# Mutational analysis of a minibinder designed against CheD

The target is the bacterial probable chemoreceptor glutamine deamidase CheD.

Target sequence: MTGANNIPAEADYFLKPAYIFVPSKPTLISTVLGTCVAVSLFDKKRRVGGMSHFKYPRIADPGQATAHYGNVAIPTLINMMVDAGSKIRHLEAQIFGGAFNPEYSQEDVGEENVELARMVLKKKGVKVVSEDVGGEKGRKLVFHSEKNETAVMKVERLRPSDWYPYEGER

Starting binder sequence: MARIFILDEDEEGEIDISETGIEDLSEEQKIFILSFIALFSPDSKIKTFEDLEEYIKKKKEEE

The predicted pose of the binder on its target:
């Protein structure tokens, strides 16, 4: 029963804010975005991907540097891909999120997050091949790490459970 | 090749799927979309292959 009859099911992973995930096998990585940004990386040669989810664009103080900040999260995701065997020249990036709803915020943190992601990826030499960013709607998404396919649902309102599906753990 | 499928959920919970390339979906892509809808819109009327194919057919007829 090994071989042809042994079709593995894709793993599922919910990517929380400030988390970075580079799966070792094909995985459906899901996340929910308001002003936050998710960056997916895909290695065209190895056909593997990973994703980061960050909340804020930048932190200068290394003593407070965490993956909540894009200037930390994106280089870390790249390094994790390289440590897993990727070469930077084979990586492609996609950027998702960065919504802005003036009803809930006076500052467009979403735009700042998107601009930070573009800048860091350019600096690291990783090509951004597509984006689904901005606007006033939240996003729910799933990224298939082997196929480099993403489904994005634009929603008028994020419910508390959609925004923080693991609220009891936060 | 990177591929993005865009779905839009209105205030009533009705799903609209982007028209670009929807009729050319592979069986695996349909499974991917159905799994996605089940995860994030579990009350959706689109639950099975047949539901998705009926949705696609109806959308083409409205054009």
């Amino acid at each position: 029963m090994t071989g042809a009859n042994n079709i593995p099911a894709e793993a599922d992973y919910f990517l929380k804010p400030a988390y970075i995930f580079v799966p070792s096998k094909p995985t459906l990585i899901s996340t929910v975005l308001g002003t936050c940004v998710a960056v997916s990386l895909f290695d065209k040669k190895r056909r593997v991907g990973g994703m980061s989810h960050f909340k804020y664009p930048r932190i200068a103080d290394p003593g407070q540097a965490t993956a909540h900040y894009g200037n930390v999260a994106i280089p870390t995701l790249i390094n994790m891909m390289v440590d897993a065997g990727s070469k930077i020249r084979h990586l492609e990036a996609q950027i998702f999120g960065g919504a802005f709803n003036p009803e809930y915020s006076q500052e467009d943190v979403g735009e700042e997050n998107v601009e930070l992601a573009r800048m860091v990826l350019k600096k690291k030499g990783v090509k951004v091949v597509s984006e689904d960013v901005g606007g006033e709607k939240g996003r729910k998404l799933v990224f298939h790490s082997e196929k480099n396919e993403t489904a994005v649902m634009k929603v008028e309102r994020l419910r508390p459970s959609d925004w923080y599906p693991y609220e009891g753990e936060r | 090749m990177a591929r993005i499928f865009i779905l839009d959920e209105d205030e009533e919970g009705e799903i609209d799927i982007s028209e670009t390339g929807i009729e050319d979906l592979s069986e695996e892509q349909k499974i991917f979309i159905l799994s996605f809808i089940a995860l994030f819109s579990p009350d959706s009327k689109i639950k099975t292959f047949e539901d998705l194919e009926e949705y696609i057919k109806k959308k083409k007829e409205e054009e």

All structures and effects on binding described here are computed predictions, not measurements.

## Trial 1: F32Y and F36Y

Two phenylalanines on binder helix 1 each gain a hydroxyl. In the starting design, F32 contacts target L28, V142, H144 and E149 through A151, while F36 covers target K140 through V142 and A151 through M153.

Predicted binding is greatly reduced. The binder cannot be placed reliably, so its new contacts are unknown. Burying hydroxyls against a largely nonpolar surface may be costly, but the two mutations are not separated here.

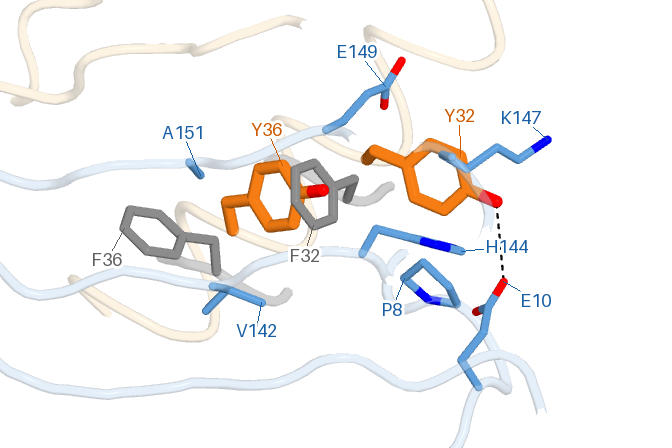
Binder F32Y and F36Y, with old side chains gray, new ones orange and target residues, including V142, H144, E149 and A151, blue. Only one of the repeated predictions is pictured each time, with dashes for its possible hydrogen bonds; some don't hold up in repeat predictions, and the text doesn't count them.

## Trial 2: I4W and F36L

I4W enlarges a residue on binder strand 1 that touches target F96. F36L removes the ring that lies over target V142, A151 and M153.

Predicted affinity decreases sharply, and the complex has no dependable arrangement. Tryptophan may be too bulky for its site, although the loss cannot be assigned to either mutation.

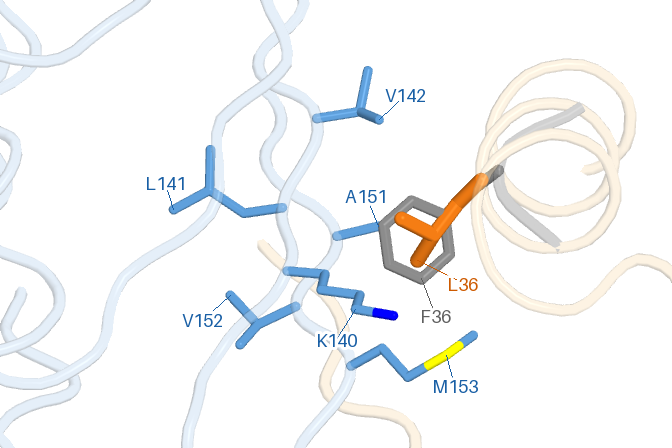
Binder F36L with target K140 through V142 and A151 through M153.

## Trial 3: F36Q

A polar amide replaces the binder F36 ring, which spans the target strands carrying V142 and A151.

The mutation is predicted to weaken binding substantially. Q36 reaches only target V142 and A151. Binder F40 gains target M153, but binder F5 and F32 lose target A151 and V142, respectively. A likely cause is that the amide gives up water without finding a hydrogen-bond partner on this nonpolar patch.

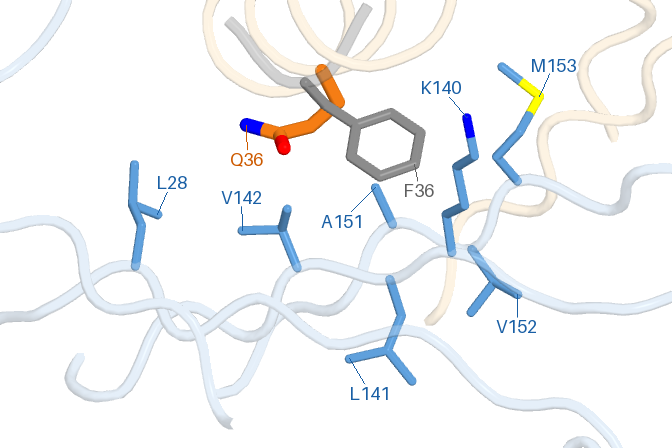
Binder F36Q with target residues including L28, V142, A151 and M153.

## Trial 4: F5I

F5I places a branched aliphatic residue in binder strand 1. The original F5 forms backbone hydrogen bonds with target T150 and V152 and rests against target A151.

A large decrease in predicted affinity follows. I5 keeps the backbone bonds but loses the A151 contact, while binder A2 gains contact with target Q94. Strand pairing alone appears insufficient, and the flat ring probably supplies packing that isoleucine cannot.

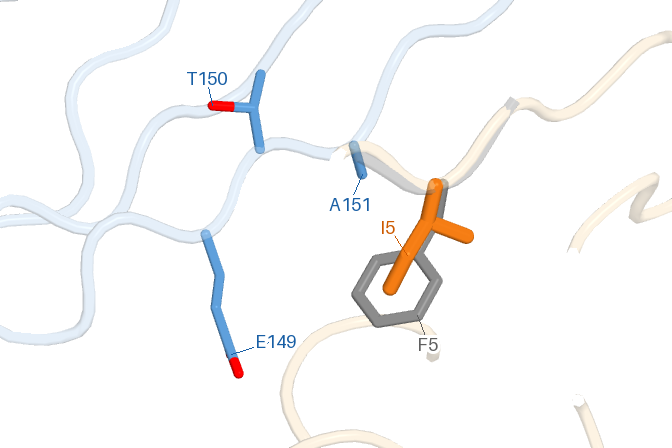
Binder F5I beside target E149, T150 and A151.

## Trial 5: F5M

Binder F5, with its ring against target A151, now becomes a flexible methionine.

Predicted binding is again greatly reduced, and the starting design remains the running best. M5 pairs with the backbone of target T150 and V152 but misses A151. New contacts from binder A2 to target Q94 and binder I31 to target P8 do not compensate. The position seems to depend on shape as well as hydrophobicity.

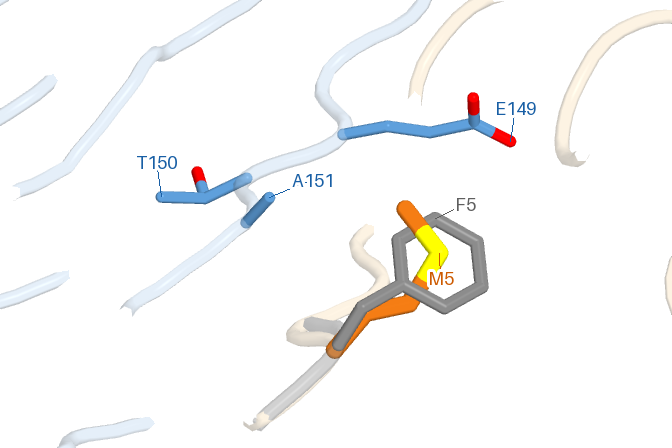
Binder F5M beside target E149, T150 and A151.

## Trial 6: M1S

M1S puts a small polar residue at the binder's N-terminus, where methionine only grazes target K147 and N148.

Predicted binding is improved, and M1S is carried forward in the running best. S1 is just as peripheral, and the salt bridge between binder E28 and target K147 is lost. The contacts do not explain the gain.

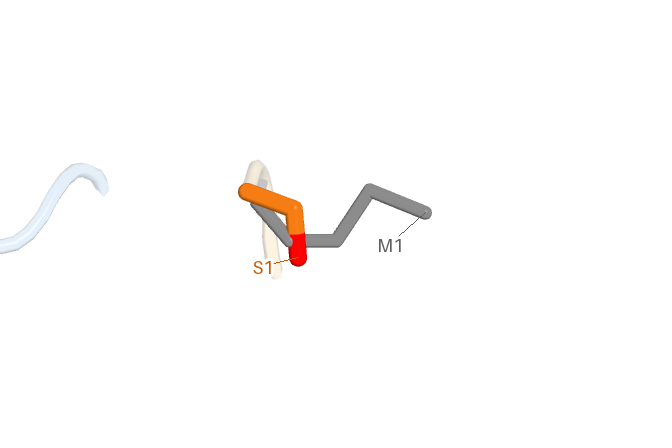
Binder M1S, with no target residue near enough to be drawn.

## Trial 7: A2I and R3E

A2I enlarges a binder loop residue that lies at the margin of target Q94, V129 and N148. R3E reverses the charge of its neighbor in strand 1, whose backbone pairs with target N148 and T150.

Together they are predicted to weaken binding severely. I2 makes firmer contact with target V129, but E3 retains only the T150 pairing. The end of the strand may be loosened, or glutamate may be repelled by nearby target E149; either mutation could be responsible.

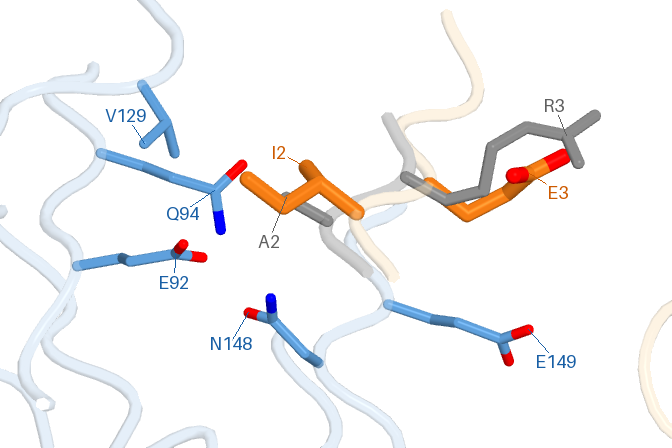
Binder A2I and R3E with target E92, Q94, V129, N148 and E149.

## Trial 8: D8Q and F36W

D8Q neutralizes the binder strand 1 residue that forms a salt bridge with target K137. F36W enlarges the binder ring over target V142, A151 and M153.

Predicted affinity decreases. Q8 loses the salt bridge and only brushes target M153. W36 keeps much of the packing and forms hydrogen bonds to the backbone of target K140 and A151. Binder A2 reaches target Q94 and the binder E28 salt bridge returns, but binder I6 loses target V152 and binder L7 loses its backbone bond to target K154. The missing charge, disturbance of the strand by the larger ring, or both could account for the result.

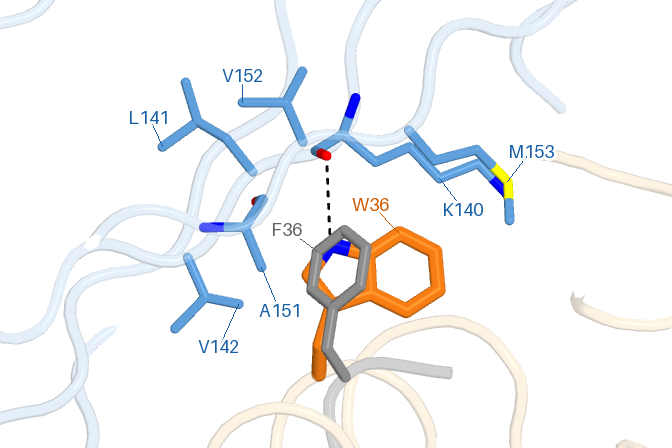
Binder F36W with target K140 through V142 and A151 through M153.

## Trial 9: L7G and F36Y

L7G removes a binder strand 1 side chain that lies against target M153, at a position paired with the backbone of target V152 and K154. F36Y adds a hydroxyl to the binder ring that also touches M153.

Predicted binding is strongly reduced. G7 preserves the pairing but loses the packing, and Y36 contacts only target V142, A151 and M153. Binder I6 loses target V152, although binder E9 gains target V155 and binder E28 regains target K147. Glycine's flexibility and the buried hydroxyl may both contribute.

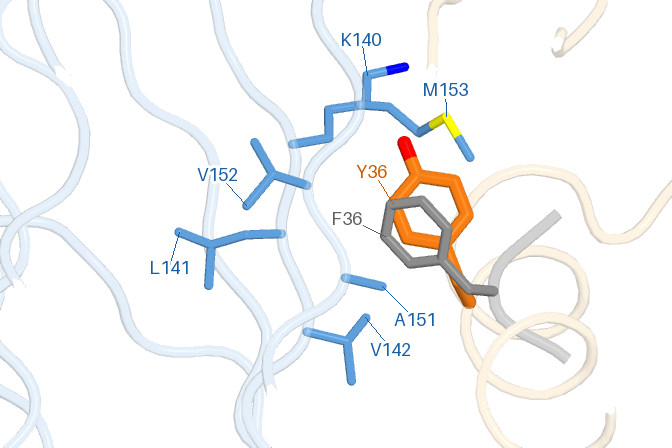
Binder F36Y with target residues including V142, A151 and M153.

## Trial 10: D8E

D8E lengthens the acidic binder side chain that pairs with target K137.

Predicted binding is essentially unchanged, and the running best keeps D8. E8 maintains the salt bridge and adds contact with target K154, while binder I31 meets target I7. Either acid appears adequate, perhaps because the flexible lysine adjusts to the difference in length.

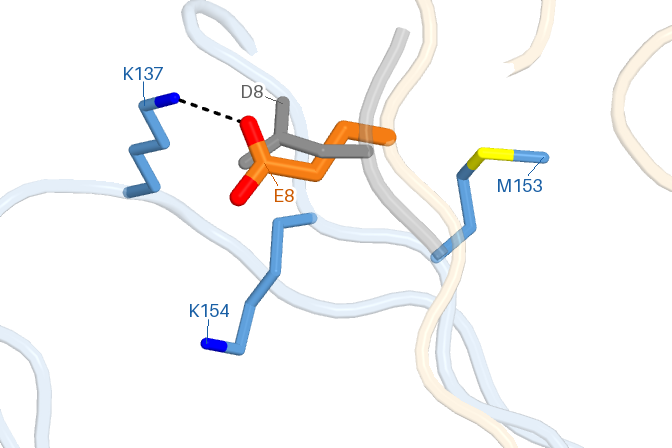
Binder D8E with target K137, M153 and K154.

## Trial 11: F36Y

F36Y is now made alone, at the binder helix position covering target K140 through V142 and A151 through M153.

Predicted affinity decreases steeply. Y36 forms hydrogen bonds to the backbone of target K140 and M153 but no longer packs against K140 or V152; binder A2 gains target Q94. The new bonds probably fail to repay the cost of burying and accommodating the hydroxyl. This mutation alone could account for the losses in trials 1 and 9, leaving the effects of F32Y and L7G unresolved.

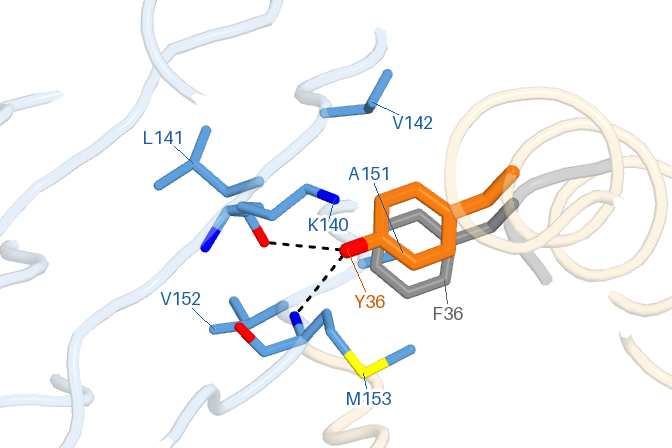
Binder F36Y with target K140 through V142 and A151 through M153.

## Trial 12: I4F

I4F introduces a ring into binder strand 1, where isoleucine touches target Q94 and F96 in the running best.

The change is predicted to weaken binding greatly. F4 contacts target T150 instead of those partners. Binder I6 and I15 lose target V152 and M153, respectively, though the binder E28 salt bridge reappears. The ring seems to fit poorly and disturb packing elsewhere, which is also compatible with the I4W result in trial 2.

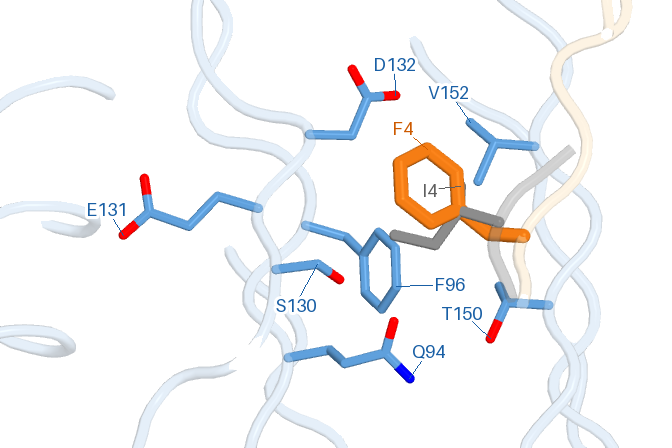
Binder I4F with target residues including Q94, F96, T150 and V152.

## Trial 13: R3Q and Q29N

R3Q removes the positive charge from the binder residue paired with target N148 and T150. Q29N shortens a binder helix 1 side chain that lies against target E149 and forms a hydrogen bond to it.

Predicted binding is reduced. Q3 keeps the backbone pairing, and N29 keeps the hydrogen bond but not the packing. Binder F36 loses target V152, while binder E28 regains target K147. The lost charge and the shorter reach are both plausible causes.

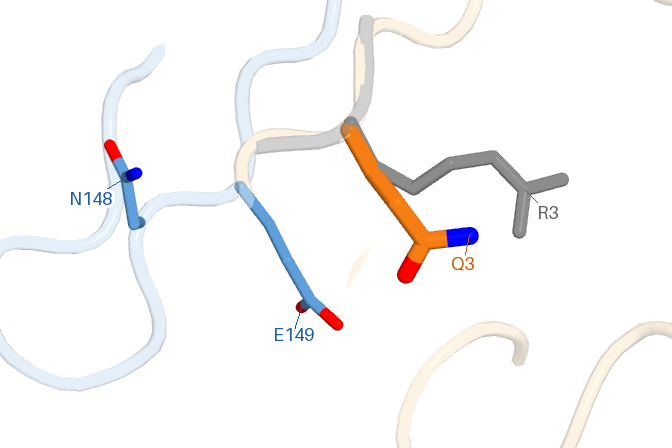
Binder R3Q beside target N148 and E149.

## Trial 14: R3S

Serine replaces binder R3, which pairs through its backbone with target N148 and T150.

Predicted affinity decreases. S3 retains that pairing, but binder I15 loses target M153. The local contacts offer no explanation. Since every variant lacking R3 fares worse, arginine may provide a longer-range attraction to target E149.

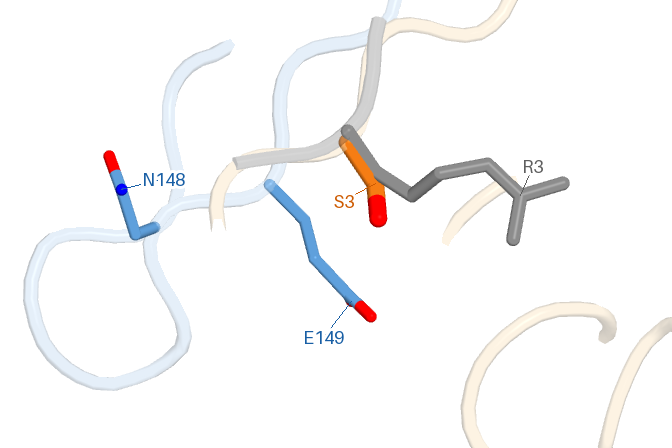
Binder R3S beside target N148 and E149.

## Trial 15: F5T

F5T introduces a small residue that favors strands. In the running best, binder F5 lies against target E149 and A151 and pairs with target T150 and V152.

The mutation is predicted to weaken binding. T5 keeps only the backbone bonds. As with isoleucine and methionine, loss of ring packing is the likely cause, though the contacts do not show why this penalty is milder.

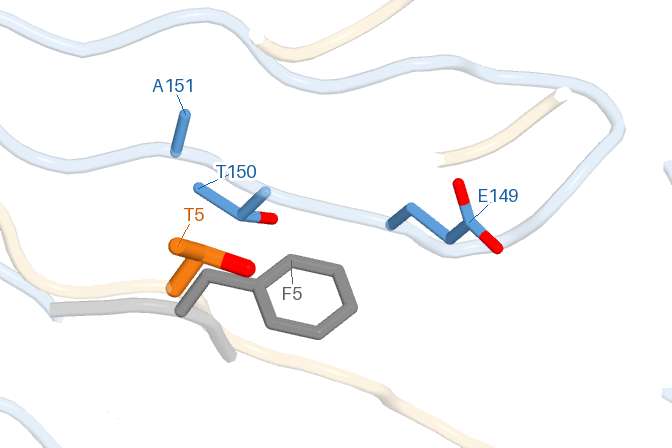
Binder F5T beside target E149, T150 and A151.

## Trial 16: F36V and L39K

Both mutations lie on binder helix 1. F36V shrinks the side chain spanning target K140 through V142 and A151 through M153, and L39K puts a charge where leucine only skims target V142.

Predicted affinity increases, and both mutations enter the running best. V36 touches just target V142 and A151, while K39 sits at the fringe of target S30 and V142. Binder F40 gains target M153, binder E9 gains a backbone hydrogen bond to target K137, and binder E11 meets target E156.

V36 has the same partners as Q36 in trial 3, where F40 also reaches M153. The opposite outcomes suggest that nonpolar character matters more here than contact area. However, neither mutation is tested alone, so the gain belongs to the pair.

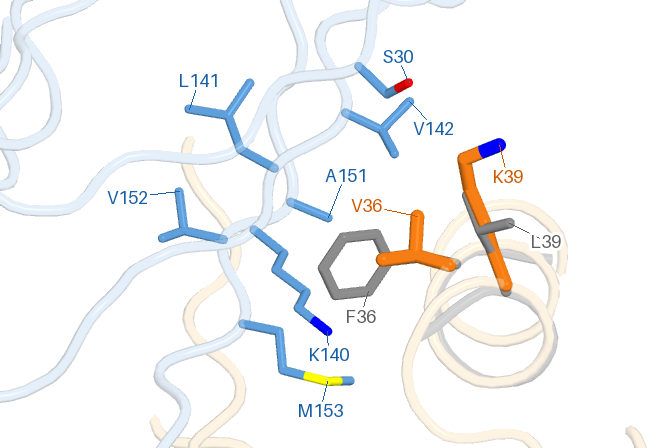
Binder F36V and L39K with target residues including S30, V142, A151 and M153.

## Final design

The best design carries M1S, F36V and L39K, and its predicted binding is greatly improved over the start.

Final binder sequence: SARIFILDEDEEGEIDISETGIEDLSEEQKIFILSVIAKFSPDSKIKTFEDLEEYIKKKKEEE

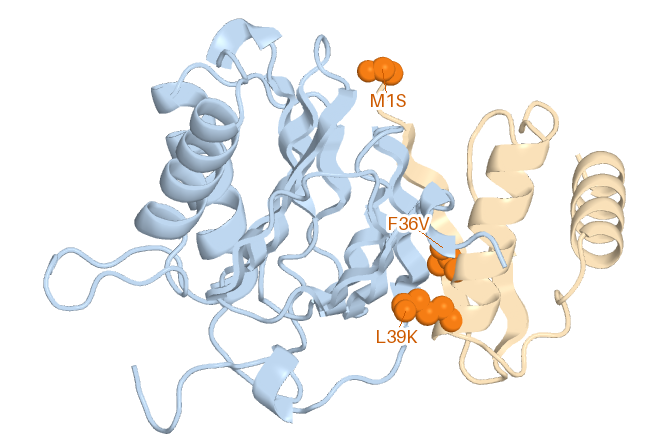
The final complex, with the target pale blue, the binder pale orange and side chains that differ from the start as orange spheres.

## What the predictions favor

The predictions favor a binder strand paired with the target strand running from N148 to K154. In the confidently modelled final complex, binder R3, F5, L7 and E9 supply the backbone bonds, but side chains matter too. Of the residues tried, arginine is preferred at binder position 3, isoleucine at position 4 against target Q94 and F96, and phenylalanine at position 5 against target E149 and A151. Either acid serves at binder position 8, opposite target K137.

Alongside the strand, binder F32, V36 and F40 form a nonpolar helix face over target V142, A151 and M153, with binder E28 and Q29 engaging target K147 and E149 at its edge. Binder position 36 favors a nonpolar side chain, with valine accompanied by K39 the best combination tried. Serine is preferred to methionine at the N-terminus.

The predictions disfavor an amide or hydroxyl at binder position 36, aromatic bulk at position 4, and removal of the F5 ring or the R3 side chain. Added hydrogen bonds do not by themselves improve predicted binding when they bring polar groups into the nonpolar center of this interface.